# Fitting an antibody to a patch of charge and grease

How do you grip a surface where charged side chains, which like water, sit beside greasy ones that would rather be buried? That is the problem at this mostly helical site on the putative eukaryotic translation elongation factor 1 epsilon-1-like protein of Phlebotominae.

Target: MSQLEIIRKISNYLHVNPGNLSQNREKVVTRTDGTTKISGFTTVVGSLAGKYKNLEEECLVRQWIEYCSLYANPSLLANKGHQKNLLVELNDYLATRSYFVGNSLTLADAVVFYSLVGAVESLQNSEKEILIHLSRWFDHIQQVESIRQGMTLVNFSSLRTIR

Starting antibody Fv: VH: EVQLVQSGAEVKKPGSSVKVSCKASGGSFSNYFISWVRQAPGQGLEWMGAIQLILDLTNYAQKFQGRVTITADESTSTAYMELSSLRSEDTAVYYCARGRGRRRDPGYWGQGTLVTVSS VL: NFMLTQPHSVSESPGKTVTISCTRSSGSIGMSYVQWYQQRPGSAPTTVIYENNKRPSGVPDRFSGSIDSSSNSASLTISGLKTEDEADYYCQSNDFKFHEWIFGGGTKLTVL

All structures and outcomes here come from computation, and none from experiment. Numbering is sequential along each chain. Antibody residues are marked heavy-chain or light-chain; unmarked residues belong to the target. Each mutant is compared with the parent, the best design so far.

## Heavy-chain Q to M at position 52; light-chain H to L at position 99

Heavy-chain Q52 grazes I130, and light-chain H99 rests on N85. Do these substitutions improve or worsen binding?

Result: They greatly worsen predicted binding, so the parent stays. No reliable pose emerges to explain why.

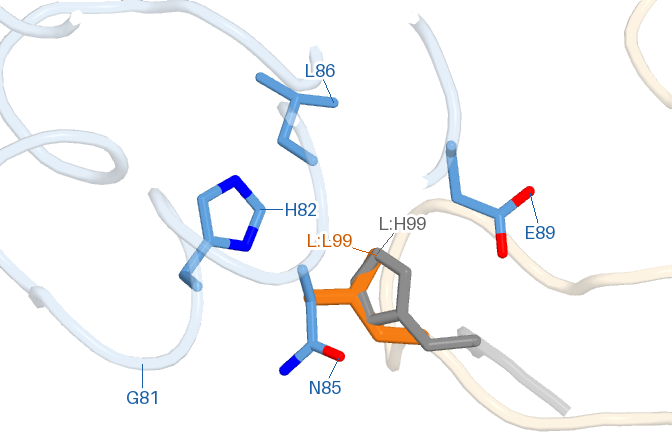
Light-chain H to L at position 99 near N85 and L86, with the old side chain gray, the new one orange and target residues blue. These views use one predicted model apiece and draw its polar contacts as dashes; the text counts only contacts that most of the models share.

## Heavy-chain L to Q at position 55 and N to Q at 59; light-chain H to Q at 99

Heavy-chain L55 touches E127, I130 and L131. Heavy-chain N59 hydrogen-bonds to N85, which light-chain H99 also contacts. Is binding enhanced?

Result: No, it is predicted to be sharply diminished, and the parent stays. Lost hydrophobic packing could contribute, but the pose is too uncertain to tell.

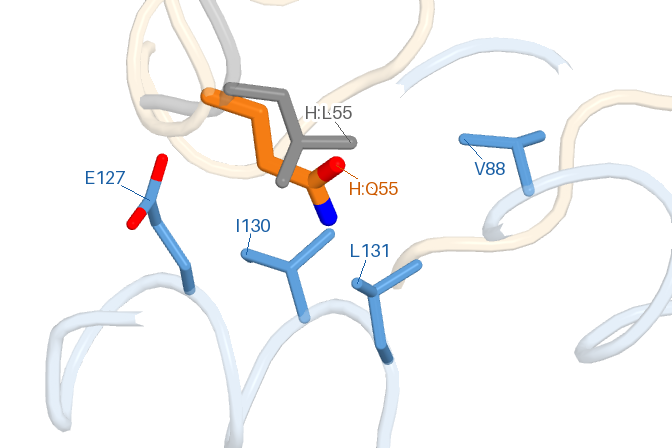
Heavy-chain L to Q at position 55, overlaid on the parent's pose near E127, I130 and L131.

## Heavy-chain L to R at position 55; light-chain K to Y at 97 and H to Y at 99

Heavy-chain L55 lies against E127, I130 and L131, light-chain K97 against Y71, and light-chain H99 against N85. Before anyone orders this mutant, does it hurt binding?

Result: Yes, predicted binding suffers badly, and the parent stays. There is no dependable pose, though a charge may suit I130 and L131 poorly.

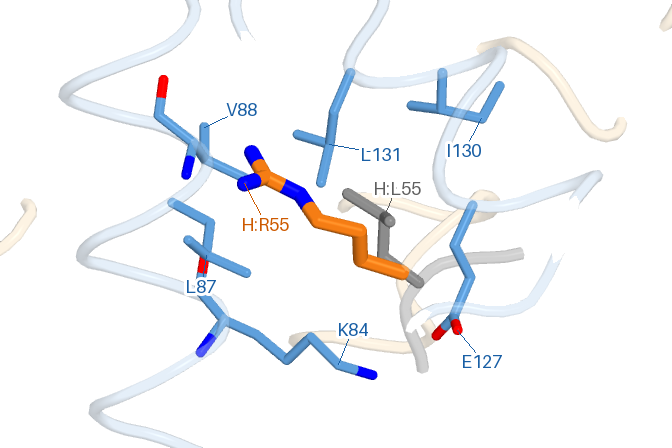
Heavy-chain L to R at position 55, overlaid on the parent's pose near K84, I130 and L131.

## Heavy-chain R to Y at position 104; light-chain K to L at 54

Heavy-chain R104 touches V88 and forms salt bridges with E89 and D92. Light-chain K54 brushes T96. Plainly, does this help or harm?

Result: It harms predicted binding, so the parent stays. Tyrosine keeps V88 and makes a backbone hydrogen bond with D92, but both salt bridges go. Either its bulky ring or the lost charge could contribute. The leucine makes no lasting contact.

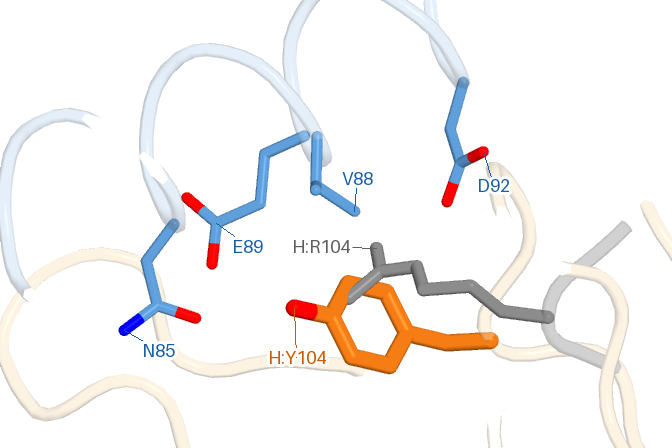
Heavy-chain R to Y at position 104, with V88, E89 and D92.

## Heavy-chain R to Y at position 102; light-chain H to F at 99

Heavy-chain R102 touches E129 and I130, holding E129 by a salt bridge and a backbone hydrogen bond. Light-chain H99 meets N85. How would you characterise the effect?

Result: Favourable: predicted binding improves, and this becomes the parent. Tyrosine keeps both neighbours and hydrogen-bonds to E129, while phenylalanine spreads over H82, N85, L86 and E89. Broader packing may help, though neither substitution is tested alone.

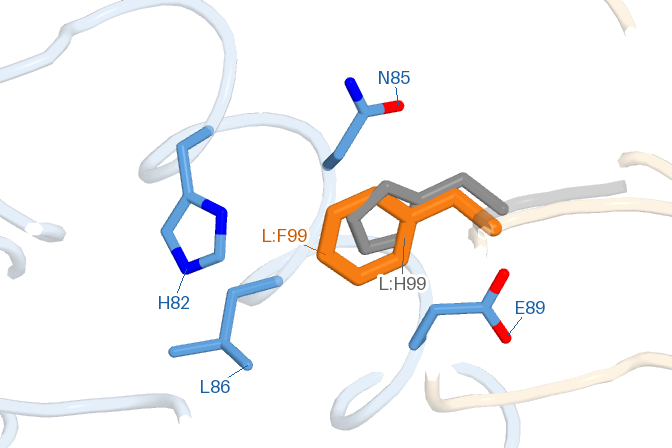
Light-chain H to F at position 99, with H82, N85, L86 and E89.

## Light-chain Y to L at position 33, N to R at 94 and F to E at 99

Light-chain Y33 touches A95 and hydrogen-bonds to T96. Light-chain N94 skims E89 and D92, and light-chain F99 covers H82, N85, L86 and E89. Does the association weaken or strengthen?

Result: Neither, in the prediction, so the parent stays. Leucine meets D92, and arginine forms salt bridges with E89 and D92, perhaps offsetting glutamate's retreat to N85 alone.

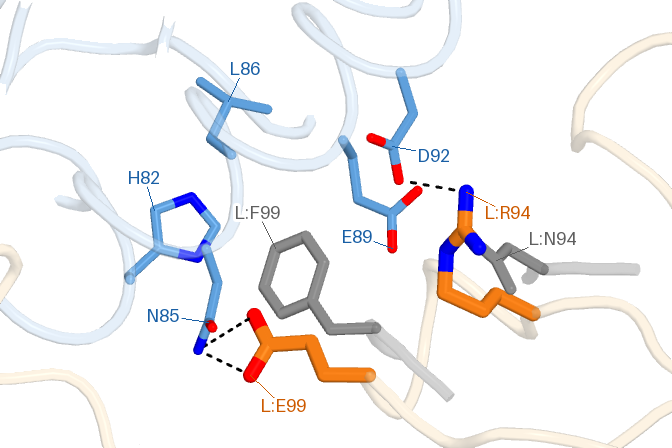
Light-chain F to E at position 99 and N to R at 94, with N85, E89 and D92.

## Heavy-chain I to R at position 54, L to I at 55 and Y to D at 102

Heavy-chain I54 and heavy-chain L55 together cover S126, E127, I130 and L131. Heavy-chain Y102 holds E129 and I130. Does binding improve or worsen?

Result: Predicted binding worsens greatly, and the parent stays. The pose shifts: arginine and isoleucine retain only I130 from that patch, while aspartate moves to H133, possibly repelled by E129.

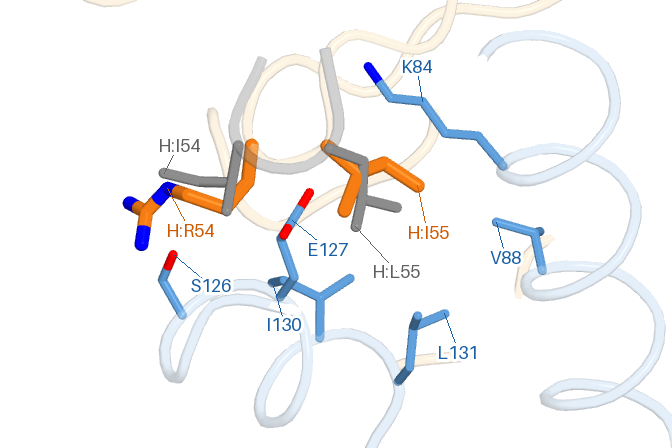
Heavy-chain L to I at position 55 and I to R at 54, with E127, I130 and L131.

## Heavy-chain N to R at position 31; light-chain G to R at 30 and Y to S at 33

Heavy-chain N31 grazes I130. Light-chain G30 has a backbone hydrogen bond with R97, and light-chain Y33 engages A95 and T96. Is binding enhanced?

Result: Yes, predicted binding is enhanced, and all three substitutions carry forward. Heavy-chain R31 touches I130 and forms a salt bridge with E129, plausibly part of the gain. The R97 bond survives, while serine has no stable contact.

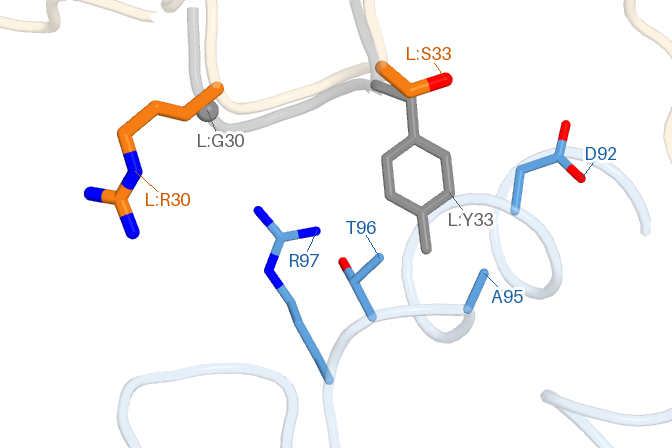
Light-chain Y to S at position 33 and G to R at 30, with A95, T96 and R97.

## Heavy-chain Q to R at position 52 and N to L at 59; light-chain K to R at 97

Heavy-chain Q52 brushes I130, heavy-chain N59 hydrogen-bonds to N85, and light-chain K97 touches Y71. Before this goes on an order sheet, does it hurt binding?

Result: Yes, predicted binding suffers heavily, so the parent stays. Each position keeps its neighbour, but leucine's side chain cannot hydrogen-bond to N85. Nearby heavy-chain contacts with V88, E127 and L131 also vanish, suggesting a disturbed fit.

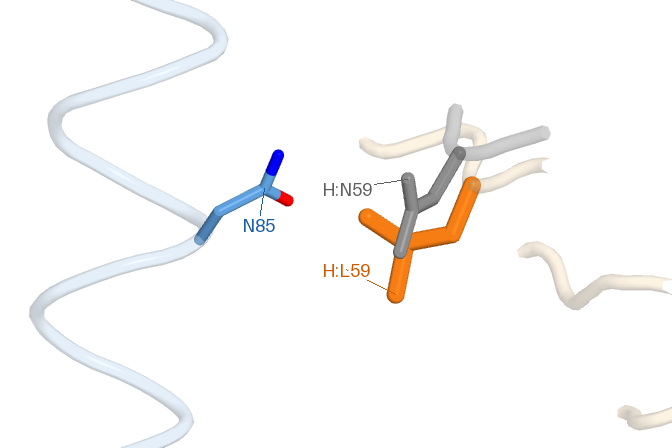
Heavy-chain N to L at position 59, beside N85.

## Heavy-chain Y to H at position 102; light-chain R to G at 30

Heavy-chain Y102 engages E129 and I130, and light-chain R30 bonds to R97. Does this pair help or harm?

Result: Neither, really, by prediction, and the parent stays. Histidine loses the E129 hydrogen bond but adds I132. Glycine keeps the backbone bond with R97, so that arginine side chain looks dispensable.

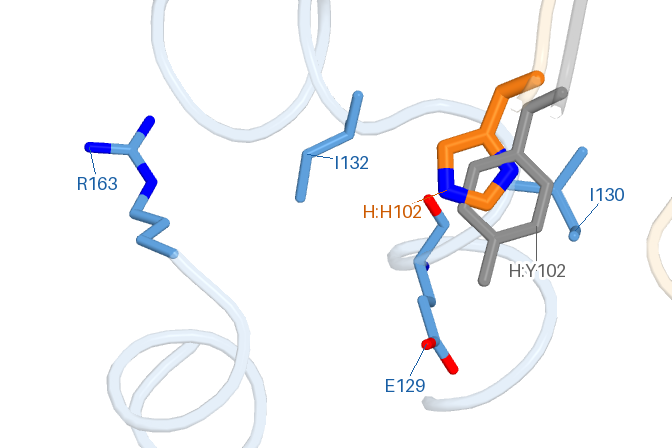
Heavy-chain Y to H at position 102, with E129, I130 and I132.

## Heavy-chain L to I at position 57 and Y to L at 102; light-chain M to T at 31

Heavy-chain L57 touches N85, heavy-chain Y102 holds E129 and I130, and light-chain M31 leans on W64. What is the effect?

Result: Unfavourable: predicted binding suffers, and the parent stays. Isoleucine adds K84, leucine trades E129 for V88 and L131, and threonine leaves W64. The losses apparently outweigh the new packing.

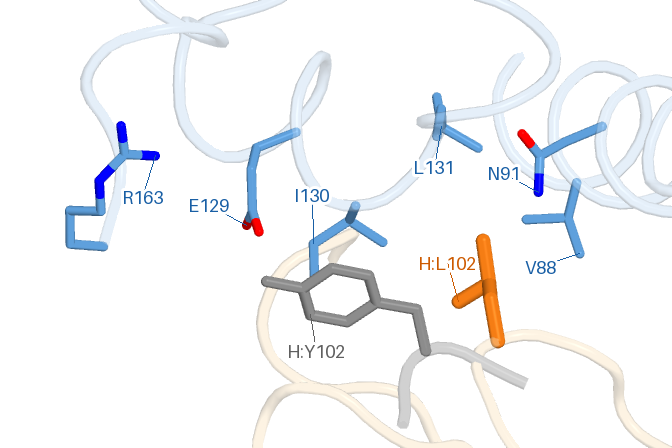
Heavy-chain Y to L at position 102, with V88, E129, I130 and L131.

## Heavy-chain P to L at position 106; light-chain F to H at 99

Heavy-chain P106 has no regular target partner, while light-chain F99 spans H82, N85, L86 and E89. Does the association weaken or strengthen?

Result: It is predicted to do neither, so the parent stays. Leucine finds no partner, and histidine keeps only N85. A new hydrogen bond from light-chain S33 to D92 may compensate.

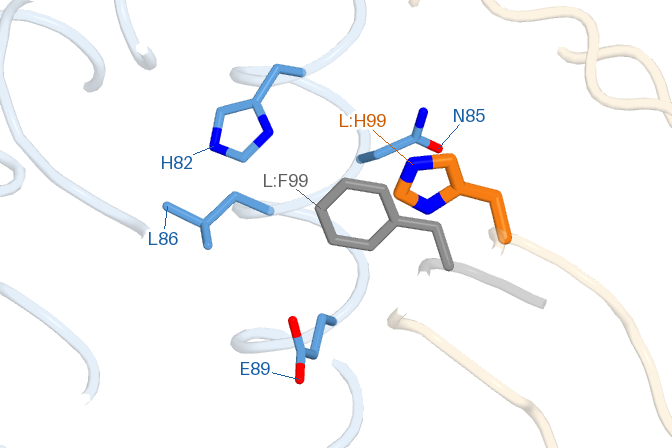
Light-chain F to H at position 99, with H82, N85, L86 and E89.

## Light-chain K to L at position 97 and F to S at 98

Light-chain K97 rests on Y71, while light-chain F98 makes no lasting contact. Does binding improve or worsen?

Result: Predicted binding improves, making this the parent. Leucine reaches both Y67 and Y71, whose rings probably suit a nonpolar neighbour. The new serine stays unengaged but could influence loop shape, and light-chain F96 gains W64.

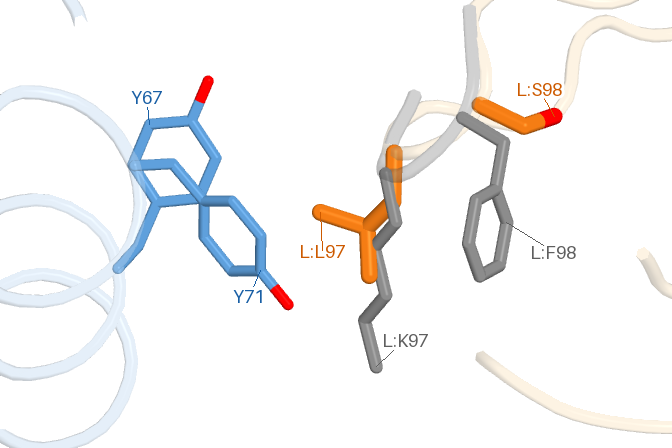
Light-chain K to L at position 97 and F to S at 98, with Y67 and Y71.

## Heavy-chain R to Q at position 31 and Y to F at 102; light-chain F to Q at 96

Heavy-chain R31 and heavy-chain Y102 both grip E129. Light-chain F96 nestles among W64, Y67, E89 and L90. Is binding enhanced?

Result: No, predicted binding is diminished, and the parent stays. Both new heavy-chain residues touch only I130, while light-chain Q96 meets Y67 and Y71. Releasing E129 and thinning the hydrophobic packing could each cost something.

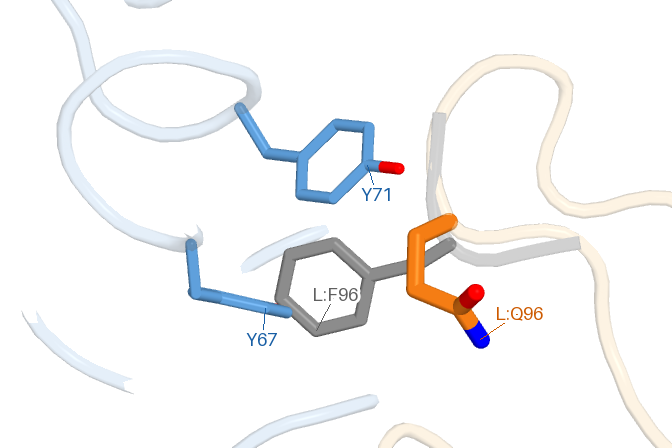
Light-chain F to Q at position 96 near Y67 and Y71, with the parent overlaid on the mutant's pose.

## Heavy-chain R to I at position 31 and L to W at 55

Heavy-chain R31 pairs with E129. Heavy-chain L55 covers E127, I130 and L131 and makes a backbone hydrogen bond with K84. Before ordering, should we expect binding to suffer?

Result: Yes, predicted binding suffers severely, and the parent stays. Isoleucine loses the salt bridge. Tryptophan gains V88 and a hydrogen bond to E127 but leaves I130, and neighbouring heavy-chain contacts disappear, suggesting crowding.

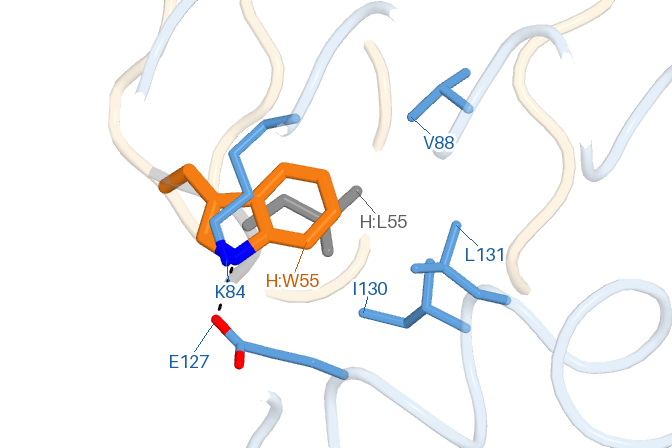
Heavy-chain L to W at position 55, with V88, E127, I130 and L131.

## Heavy-chain I to L at position 54; light-chain R to L at 30

Heavy-chain I54 touches S126, E127 and I130, and light-chain R30 bonds to R97. Do these leucines help or harm?

Result: Neither, as modelled, so the parent stays. Heavy-chain L54 keeps S126 and I130, and the backbone bond with R97 persists, probably preserving enough of the fit.

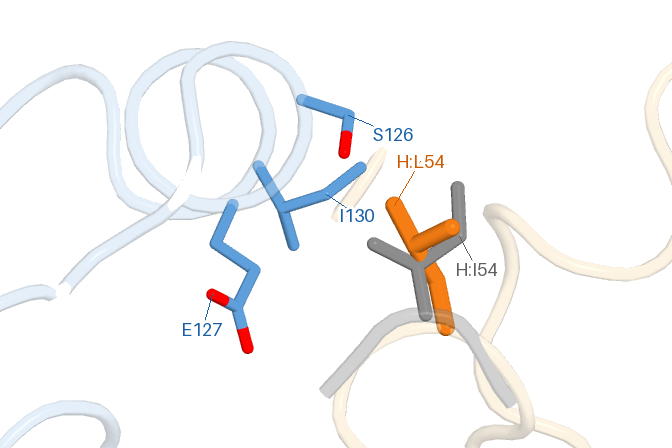
Heavy-chain I to L at position 54, with S126, E127 and I130.

## Heavy-chain R to M at position 104; light-chain F to K at 99

Heavy-chain R104 touches V88 and forms salt bridges with E89 and D92. Light-chain F99 covers N85, L86 and E89. How would you characterise the effect?

Result: Neutral: predicted binding is essentially unaltered, and the parent stays. Methionine keeps only V88, and lysine only N85. The contacts do not explain why these losses are tolerated.

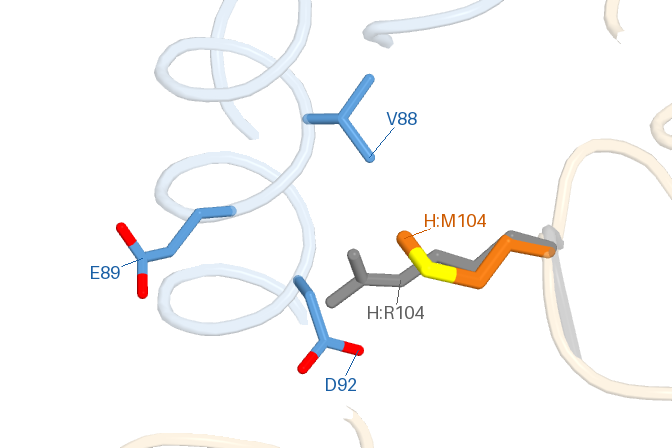
Heavy-chain R to M at position 104, with V88, E89 and D92.

## What this target wants

The best design is the thirteenth mutant, with a confidently modelled interface and far better predicted binding than the start.

Its sequence: VH: EVQLVQSGAEVKKPGSSVKVSCKASGGSFSRYFISWVRQAPGQGLEWMGAIQLILDLTNYAQKFQGRVTITADESTSTAYMELSSLRSEDTAVYYCARGRGYRRDPGYWGQGTLVTVSS VL: NFMLTQPHSVSESPGKTVTISCTRSSGSIRMSSVQWYQQRPGSAPTTVIYENNKRPSGVPDRFSGSIDSSSNSASLTISGLKTEDEADYYCQSNDFLSFEWIFGGGTKLTVL

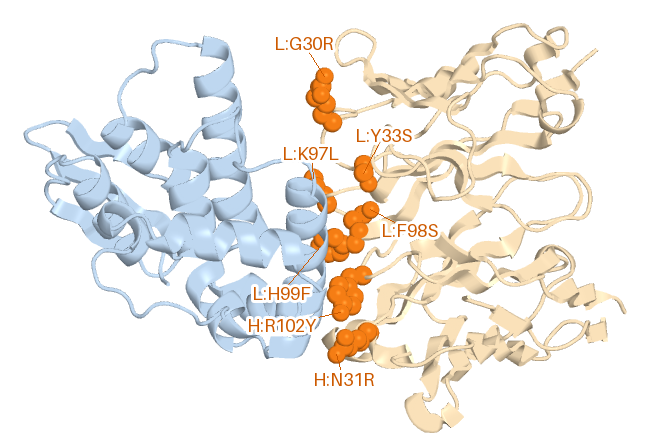
The final complex, with the target pale blue, the antibody pale orange and side chains that differ from the start as orange spheres.

The predictions favor medium-sized hydrophobic side chains at heavy-chain positions 54 and 55, against the patch around I130. Beside it, they favor polar partners for E129: heavy-chain R31 and heavy-chain Y102, although histidine is tolerated at 102. Across W64, Y67 and Y71, they favor nonpolar cover from light-chain residues M31, F96 and L97.

In the middle, heavy-chain F33 covers V88 and heavy-chain N59 hydrogen-bonds to N85. Heavy-chain R104 and light-chain F99 make extensive contacts, yet both are replaceable in some combinations. Light-chain position 30 accepts glycine, arginine or leucine.

Avoid disturbing heavy-chain L55 above all: every mutant replacing it, even with isoleucine, is predicted to bind far worse. The same holds for the mutants changing heavy-chain Q52 or heavy-chain N59. Because substitutions always come in groups here, each of these preferences is an inference.